Student: The target is a nucleotidyltransferase domain-containing protein from Actinomycetota: MGSLPVTELRDLLTAHRAAVLDLLARRGAVNPRVFGSVARGDADTASDIDLLIELPGVRPGAELMAVLALAHELSELLGVKVDVVTNRLLRGGLSRAVQDDATPL

The starting binder is a nanobody, numbered sequentially along its chain: QVQLVQSGGGLVQAGGSLRLSCAASVRFSSISRMGWYRQAPGKQRELVADILSTGTTAYADSGKGRFTISRDNAKNTVYLQMNRLKPEDTAVYYCHAALRGPELTRAWGQGTQVTVSS

Computed backbone of the complex, before any changes:
Amino acid sequence: MGSLPVTELRDLLTAHRAAVLDLLARRGAVNPRVFGSVARGDADTASDIDLLIELPGVRPGAELMAVLALAHELSELLGVKVDVVTNRLLRGGLSRAVQDDATPL
Amino acid sequence: QVQLVQSGGGLVQAGGSLRLSCAASVRFSSISRMGWYRQAPGKQRELVADILSTGTTAYADSGKGRFTISRDNAKNTVYLQMNRLKPEDTAVYYCHAALRGPELTRAWGQGTQVTVSS
Repeated sequence: MGSLPVTELRDLLTAHRAAVLDLLARRGAVNPRVFGSVARGDADTASDIDLLIELPGVRPGAELMAVLALAHELSELLGVKVDVVTNRLLRGGLSRAVQDDATPL
Repeated sequence: QVQLVQSGGGLVQAGGSLRLSCAASVRFSSISRMGWYRQAPGKQRELVADILSTGTTAYADSGKGRFTISRDNAKNTVYLQMNRLKPEDTAVYYCHAALRGPELTRAWGQGTQVTVSS
């Protein structure tokens, strides 16, 4: 078994979009966007899937745990590592790079 | 270690049908999703269909409406029914499973050739 090509990670997200959206909605996550190497089209099988979301119903003190729970559940669902962030959890200049890459799920 | 054993495939005329089978050496409770990828000569491997542990199915656009994935829990086996086959469906088809757990282990079948003649 070799590394998964770039299209396989994007195709995986597309094929399971409804299940991913349902999982996000159950946890109150809105406005999901893909960023990073998958969004840019230069991911390989060592790449994570990176999602930017919003959690409007979650207080700032609870946001990190909610994000970690989503990351775990999405990783279990898809069988690949999924990282989840919110704008609050992005630090400093990294936010601009993410916004430039991000595309709607 | 998970073994995926494929059967089915072969040569078929355009418009025909084939059913691919894939038996897993572990119970489906150990698997988060299972399904099929394919790779045509000179092309990248692409997802065809998946079935999640919940039973929910997903399909790539290329086979949507023509392909059906299903599973038989008693046999630990997943099937891909391919109808109205076209020459562009010609490829090696690989069974795939993503295992539950923190290592995110993936298993692949040996591959089976599907050839669709016009």

Tutor: All structures and binding changes here are computed predictions, not measurements.

Student: The binder's R106, in CDR3, rests against the target's L4. Is R106F an upgrade?

Tutor: Yes, a predicted upgrade, and it becomes the baseline. F106 lies against the target's G2, S3, L4 and V80, a largely nonpolar patch that probably suits a ring better than a charged side chain. Elsewhere, binder R45 gains a salt bridge to target E8, and binder L104 a backbone hydrogen bond to target G2. The binder's Q44 and W108 lose their packing against target P5 and M1, respectively.

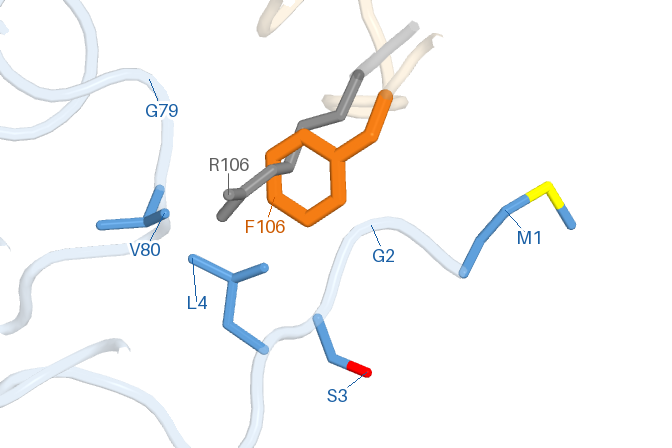
R106F near target G2, S3, L4 and V80, with the old side chain gray, the new one orange and the target's residues blue. Only one of the repeated predictions is pictured each time, with dashes for its possible hydrogen bonds; the text goes by what most predictions agree on, which may be fewer bonds.

Student: S32, in CDR1, only grazes the target's E76, L77 and G79. What is the impact of S32D on binding strength?

Tutor: Predicted binding strength drops sharply, and the candidate has no reliable placement on the target. The added negative charge may be repelled by target E76.

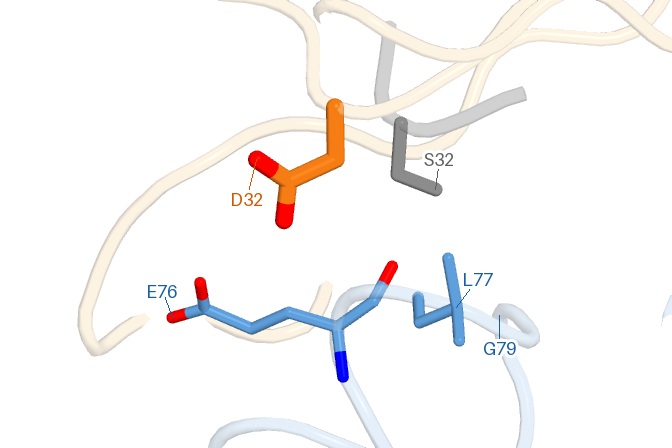
S32D beside target E76, L77 and G79.

Student: Binder L52 contacts target H16 and L77, and binder A98 contacts target G79. What would you anticipate from L52Y with A98I?

Tutor: A steep decline in modelled binding, with no trustworthy bound structure. Both substitutions add bulk and could crowd the interface, but their effects can't be separated.

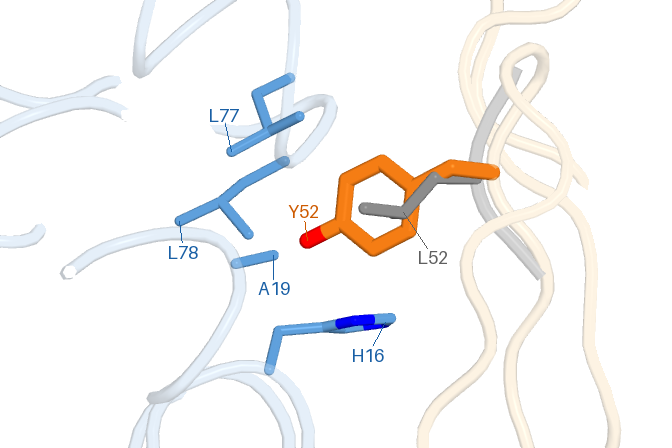
L52Y overlaid on the baseline pose, near target H16, A19, L77 and L78.

Student: Binder L104 touches target V80 and hydrogen-bonds to G2. Would L104A, together with L52I beside target H16 and L77, be a gain or a loss?

Tutor: A large predicted loss, leaving the binding mode uncertain. Alanine may give up nonpolar contact, while isoleucine branches nearer the backbone and may fit poorly. Either could be responsible.

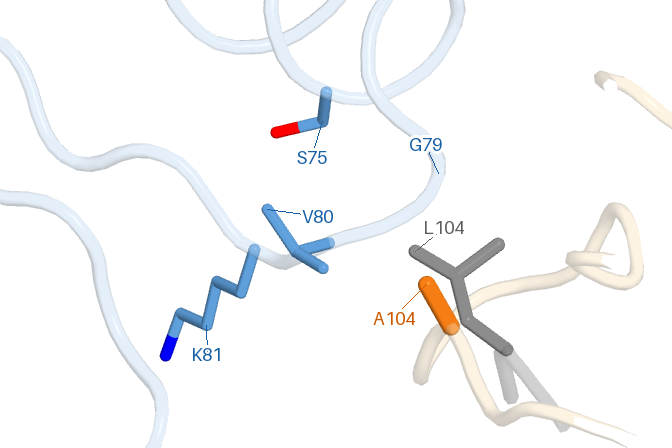
L104A near target S75, G79, V80 and K81.

Student: Is L52F with E103M an upgrade? Binder L52 sits against target H16 and L77, while E103, in CDR3, just brushes target M1.

Tutor: No, a major downgrade is predicted, with no dependable complex. Every candidate replacing L52 fares badly, which suggests leucine's shape matters, though each carries a second substitution.

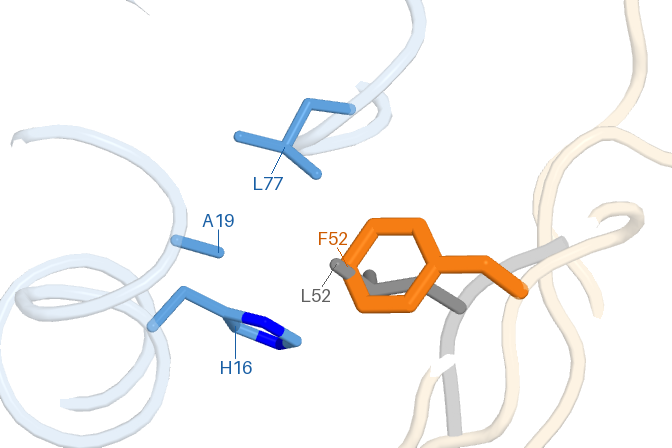
L52F beside target H16, A19 and L77.

Student: R33, in CDR1, lies against target L12 and L78 and hydrogen-bonds to the L78 backbone. How does R33Y affect binding strength?

Tutor: Computed binding strength falls greatly, and no clear pose emerges. Tyrosine probably cannot reproduce the way arginine's flexible chain runs past the leucines and donates a hydrogen bond.

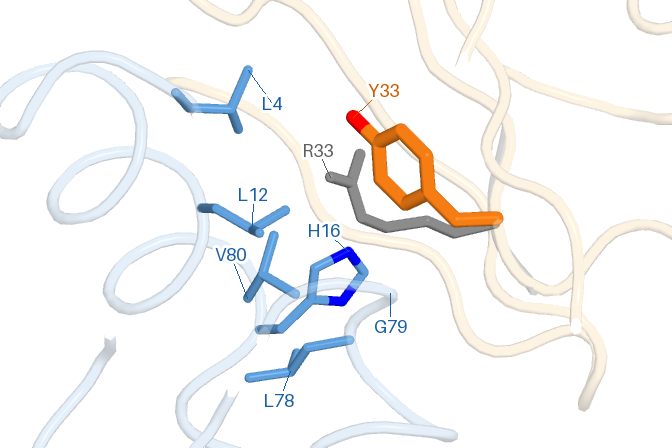
R33Y overlaid on the baseline pose, near target L12, H16 and L78.

Student: A58, in CDR2, meets target A15 and H16, and binder F106 covers target G2, S3, L4 and V80. What would you expect from A58Q with F106L?

Tutor: A severe predicted decline, without a convincing pose. Glutamine may be too large against the target helix, or leucine may cover less of the patch than the ring does.

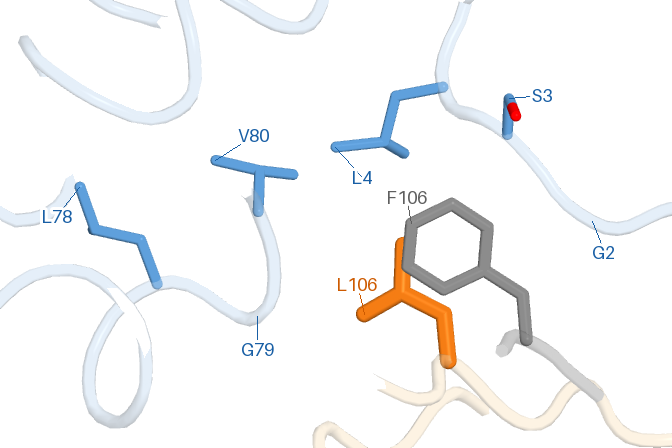
F106L near target G2, S3, L4 and V80.

Student: Back at binder R33, which contacts target L12 and L78, would R33D be a gain or a loss?

Tutor: A heavy loss in the prediction, which cannot place the binder reliably. Aspartate is short and cannot donate a hydrogen bond to a backbone carbonyl, so it likely fills neither of arginine's roles.

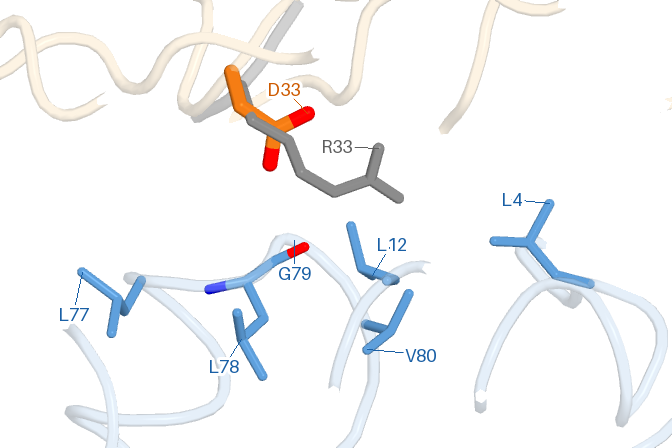
R33D overlaid on the baseline pose, near target L12, L77 and L78.

Student: D50, in CDR2, touches and hydrogen-bonds to target H16. Is D50I an upgrade when paired with F106H, at the target patch around L4 and V80?

Tutor: No, a large computed downgrade, with the pose unresolved. Isoleucine's side chain cannot hydrogen-bond, and histidine is more polar than phenylalanine. Both could hurt.

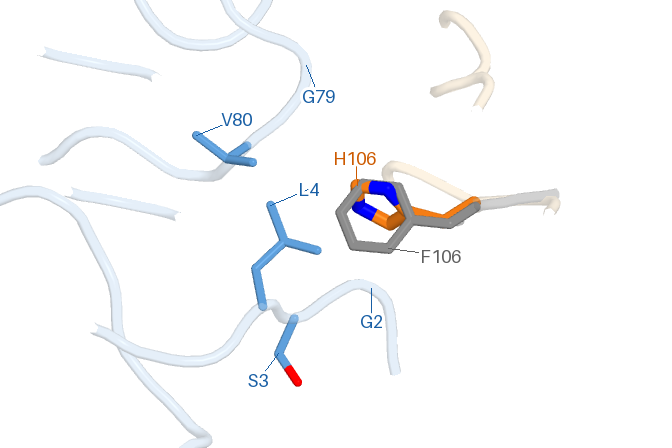
F106H overlaid on the baseline pose, near target G2, S3, L4 and V80.

Student: Binder A58 sits against target A15 and H16. What does A58V alone do to binding strength?

Tutor: It is predicted to decrease markedly, and no reliable complex is found. Valine is only modestly larger, so the space against this helix seems tight.

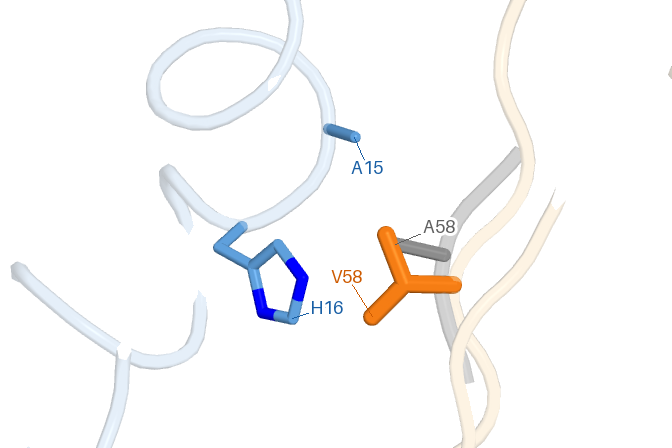
A58V beside target A15 and H16.

Student: Next door, binder Y59 scarcely reaches target A15. What would you anticipate from Y59F?

Tutor: Essentially no predicted change, so the baseline still carries only R106F. F59 makes the same glancing contact, suggesting that the hydroxyl contributes little.

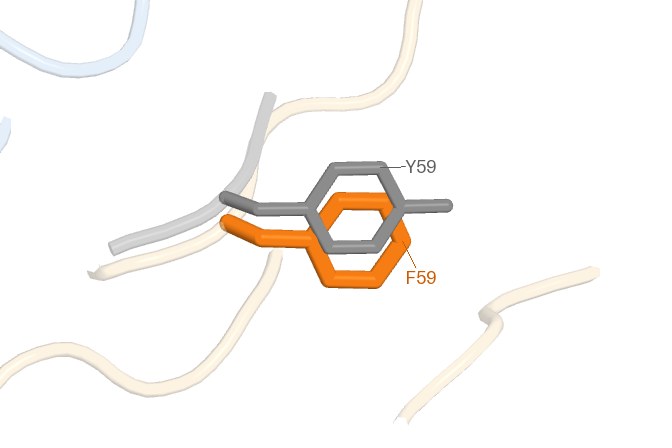
Y59F, with no target residue close enough to be drawn.

Student: Would A58M, replacing that alanine against target A15 and H16, be a gain or a loss?

Tutor: A large modelled loss, with no credible pose. Flexible methionine fares badly, like branched valine, which points to size as the problem.

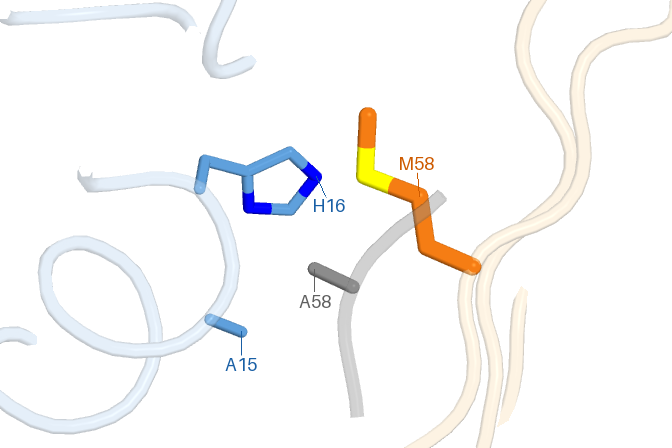
A58M beside target A15 and H16.

Student: Binder S32 skims target E76, L77 and G79, and binder Y59 skims target A15. Is S32L with Y59F an upgrade?

Tutor: Yes, a large predicted upgrade, and both substitutions join the baseline. L32 settles against target E76 and G79, while F59 remains peripheral. Binder R33 stops packing against target L78 but keeps its hydrogen bond there. Since Y59F alone is neutral, S32L probably supplies the gain, by adding contact that serine is too short to make, without aspartate's charge.

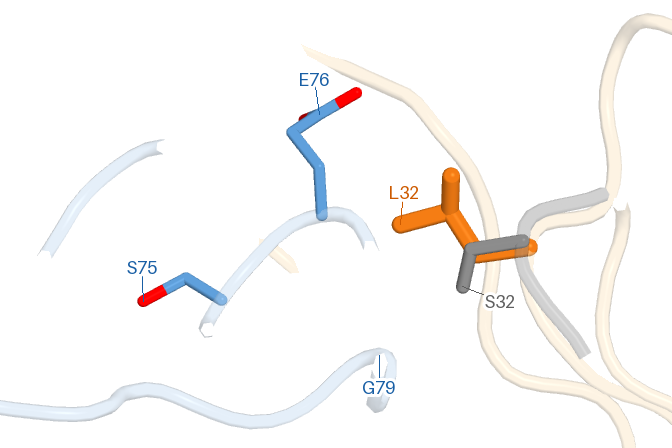
S32L near target S75, E76 and G79.

Student: Binder L32 now contacts target E76 and G79, and binder R33 contacts target L12 and the L78 backbone. What is the impact of L32I with R33T?

Tutor: Expected binding strength decreases steeply, and the placement becomes uncertain. Losing arginine could suffice, given the other substitutions there, so this says little about isoleucine at 32.

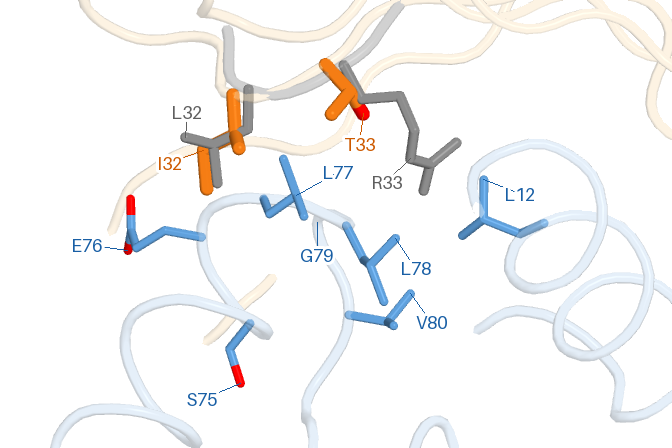
L32I and R33T near target L12, E76, L78 and G79.

Student: Binder D50 hydrogen-bonds to target H16. What outcome would you expect from D50N?

Tutor: A large predicted decline. Yet N50 still touches and hydrogen-bonds to H16, so the contacts don't explain it. Aspartate's negative charge may matter beside the histidine.

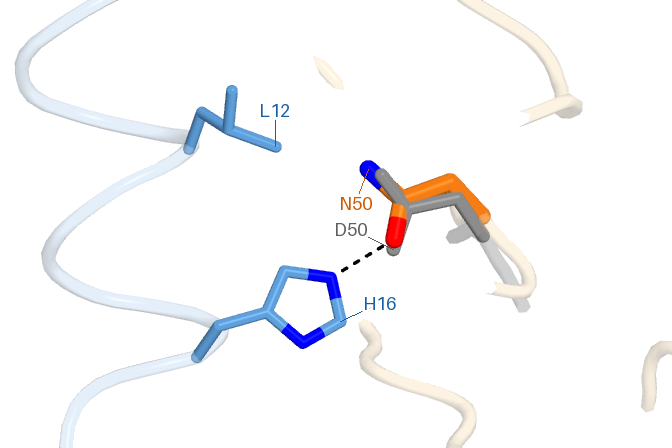
D50N near target L12 and H16.

Student: Binder F59 has only marginal contact with target A15. Would F59L be a gain or a loss?

Tutor: Neither one, by prediction, and the baseline keeps F59. L59 makes no consistent target contact, as would fit a position at the edge of the interface.

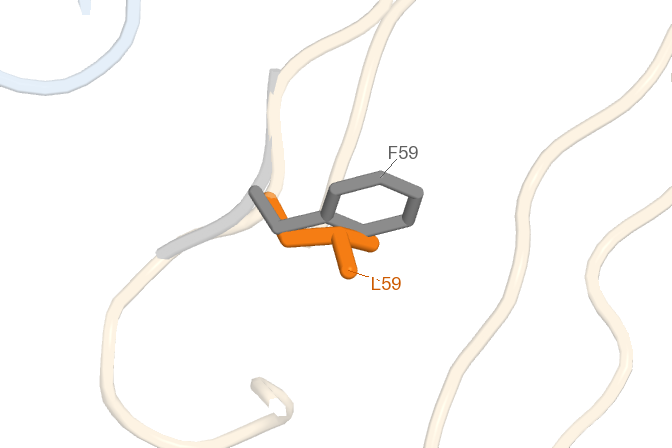
F59L, with no target residue near enough to be shown.

Student: Is R33F an upgrade over the arginine that meets target L12 and the L78 backbone?

Tutor: No, a severe modelled downgrade, with no well-defined pose. Phenylalanine's side chain offers no hydrogen bond donor, and nonpolar bulk apparently isn't enough, even among the target's leucines.

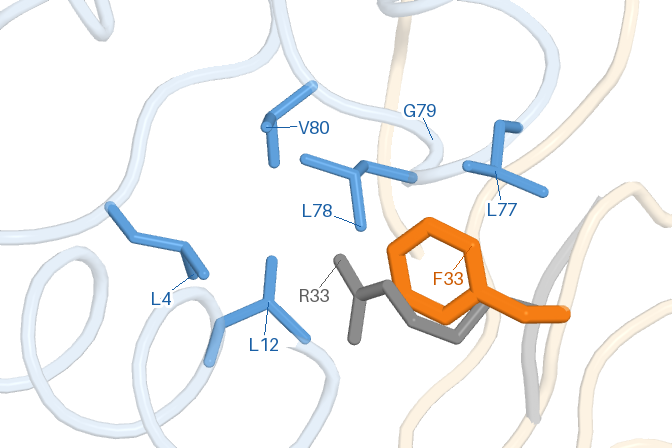
R33F overlaid on the baseline pose, near target L12, L77 and L78.

Student: Binder D50 pairs with target H16, and binder F106 lies over target G2, S3, L4 and V80. How does D50K with F106R affect binding strength?

Tutor: It decreases greatly in the prediction, leaving no dependable complex. F106R undoes an earlier gain and D50K reverses a charge that seems important, so both plausibly contribute.

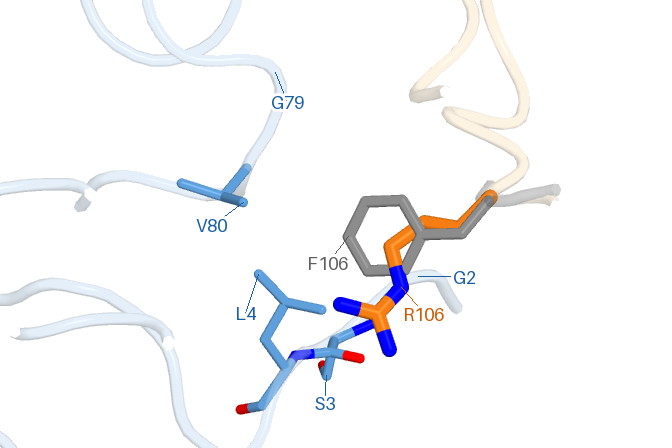
F106R overlaid on the baseline pose, near target G2, S3, L4 and V80.

Student: Which candidate is best overall?

Tutor: The one carrying S32L, Y59F and R106F. It is predicted to bind far better than the start, with moderate confidence in its interface: QVQLVQSGGGLVQAGGSLRLSCAASVRFSSILRMGWYRQAPGKQRELVADILSTGTTAFADSGKGRFTISRDNAKNTVYLQMNRLKPEDTAVYYCHAALRGPELTFAWGQGTQVTVSS

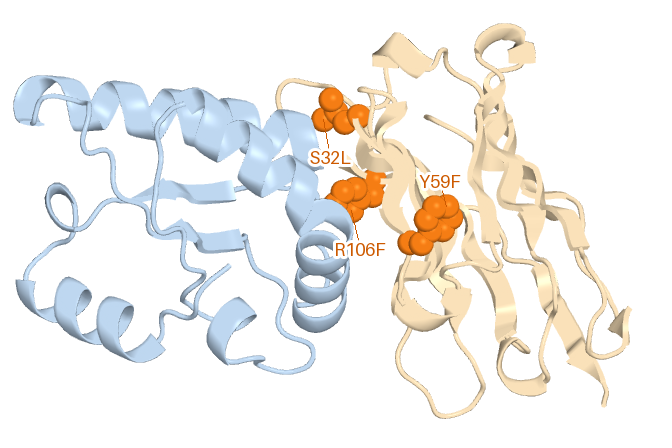
The final complex, with the target pale blue, the binder pale orange and the side chains from S32L, Y59F and R106F as orange spheres.

Student: So what does this target want from a binder?

Tutor: The predictions favor phenylalanine at binder position 106, over the target's N-terminal residues and V80, and leucine at 32, against target E76 and G79. They favor keeping R33 for the target's L78 backbone, negatively charged D50 for target H16, and small A58 against the target helix. Binder L52 and L104 look worth keeping too, though neither is changed alone.

The modelled interface also uses salt bridges from binder R45 to target E8 and binder R100 to target E76, with framework Y37 and L47 against target E8 and D11, respectively. No substitution tests those. Binder position 59 accepts tyrosine, phenylalanine or leucine. The predictions argue against aspartate at 32, aromatic or acidic residues at 33, loss of the charge at 50 and extra bulk at 58.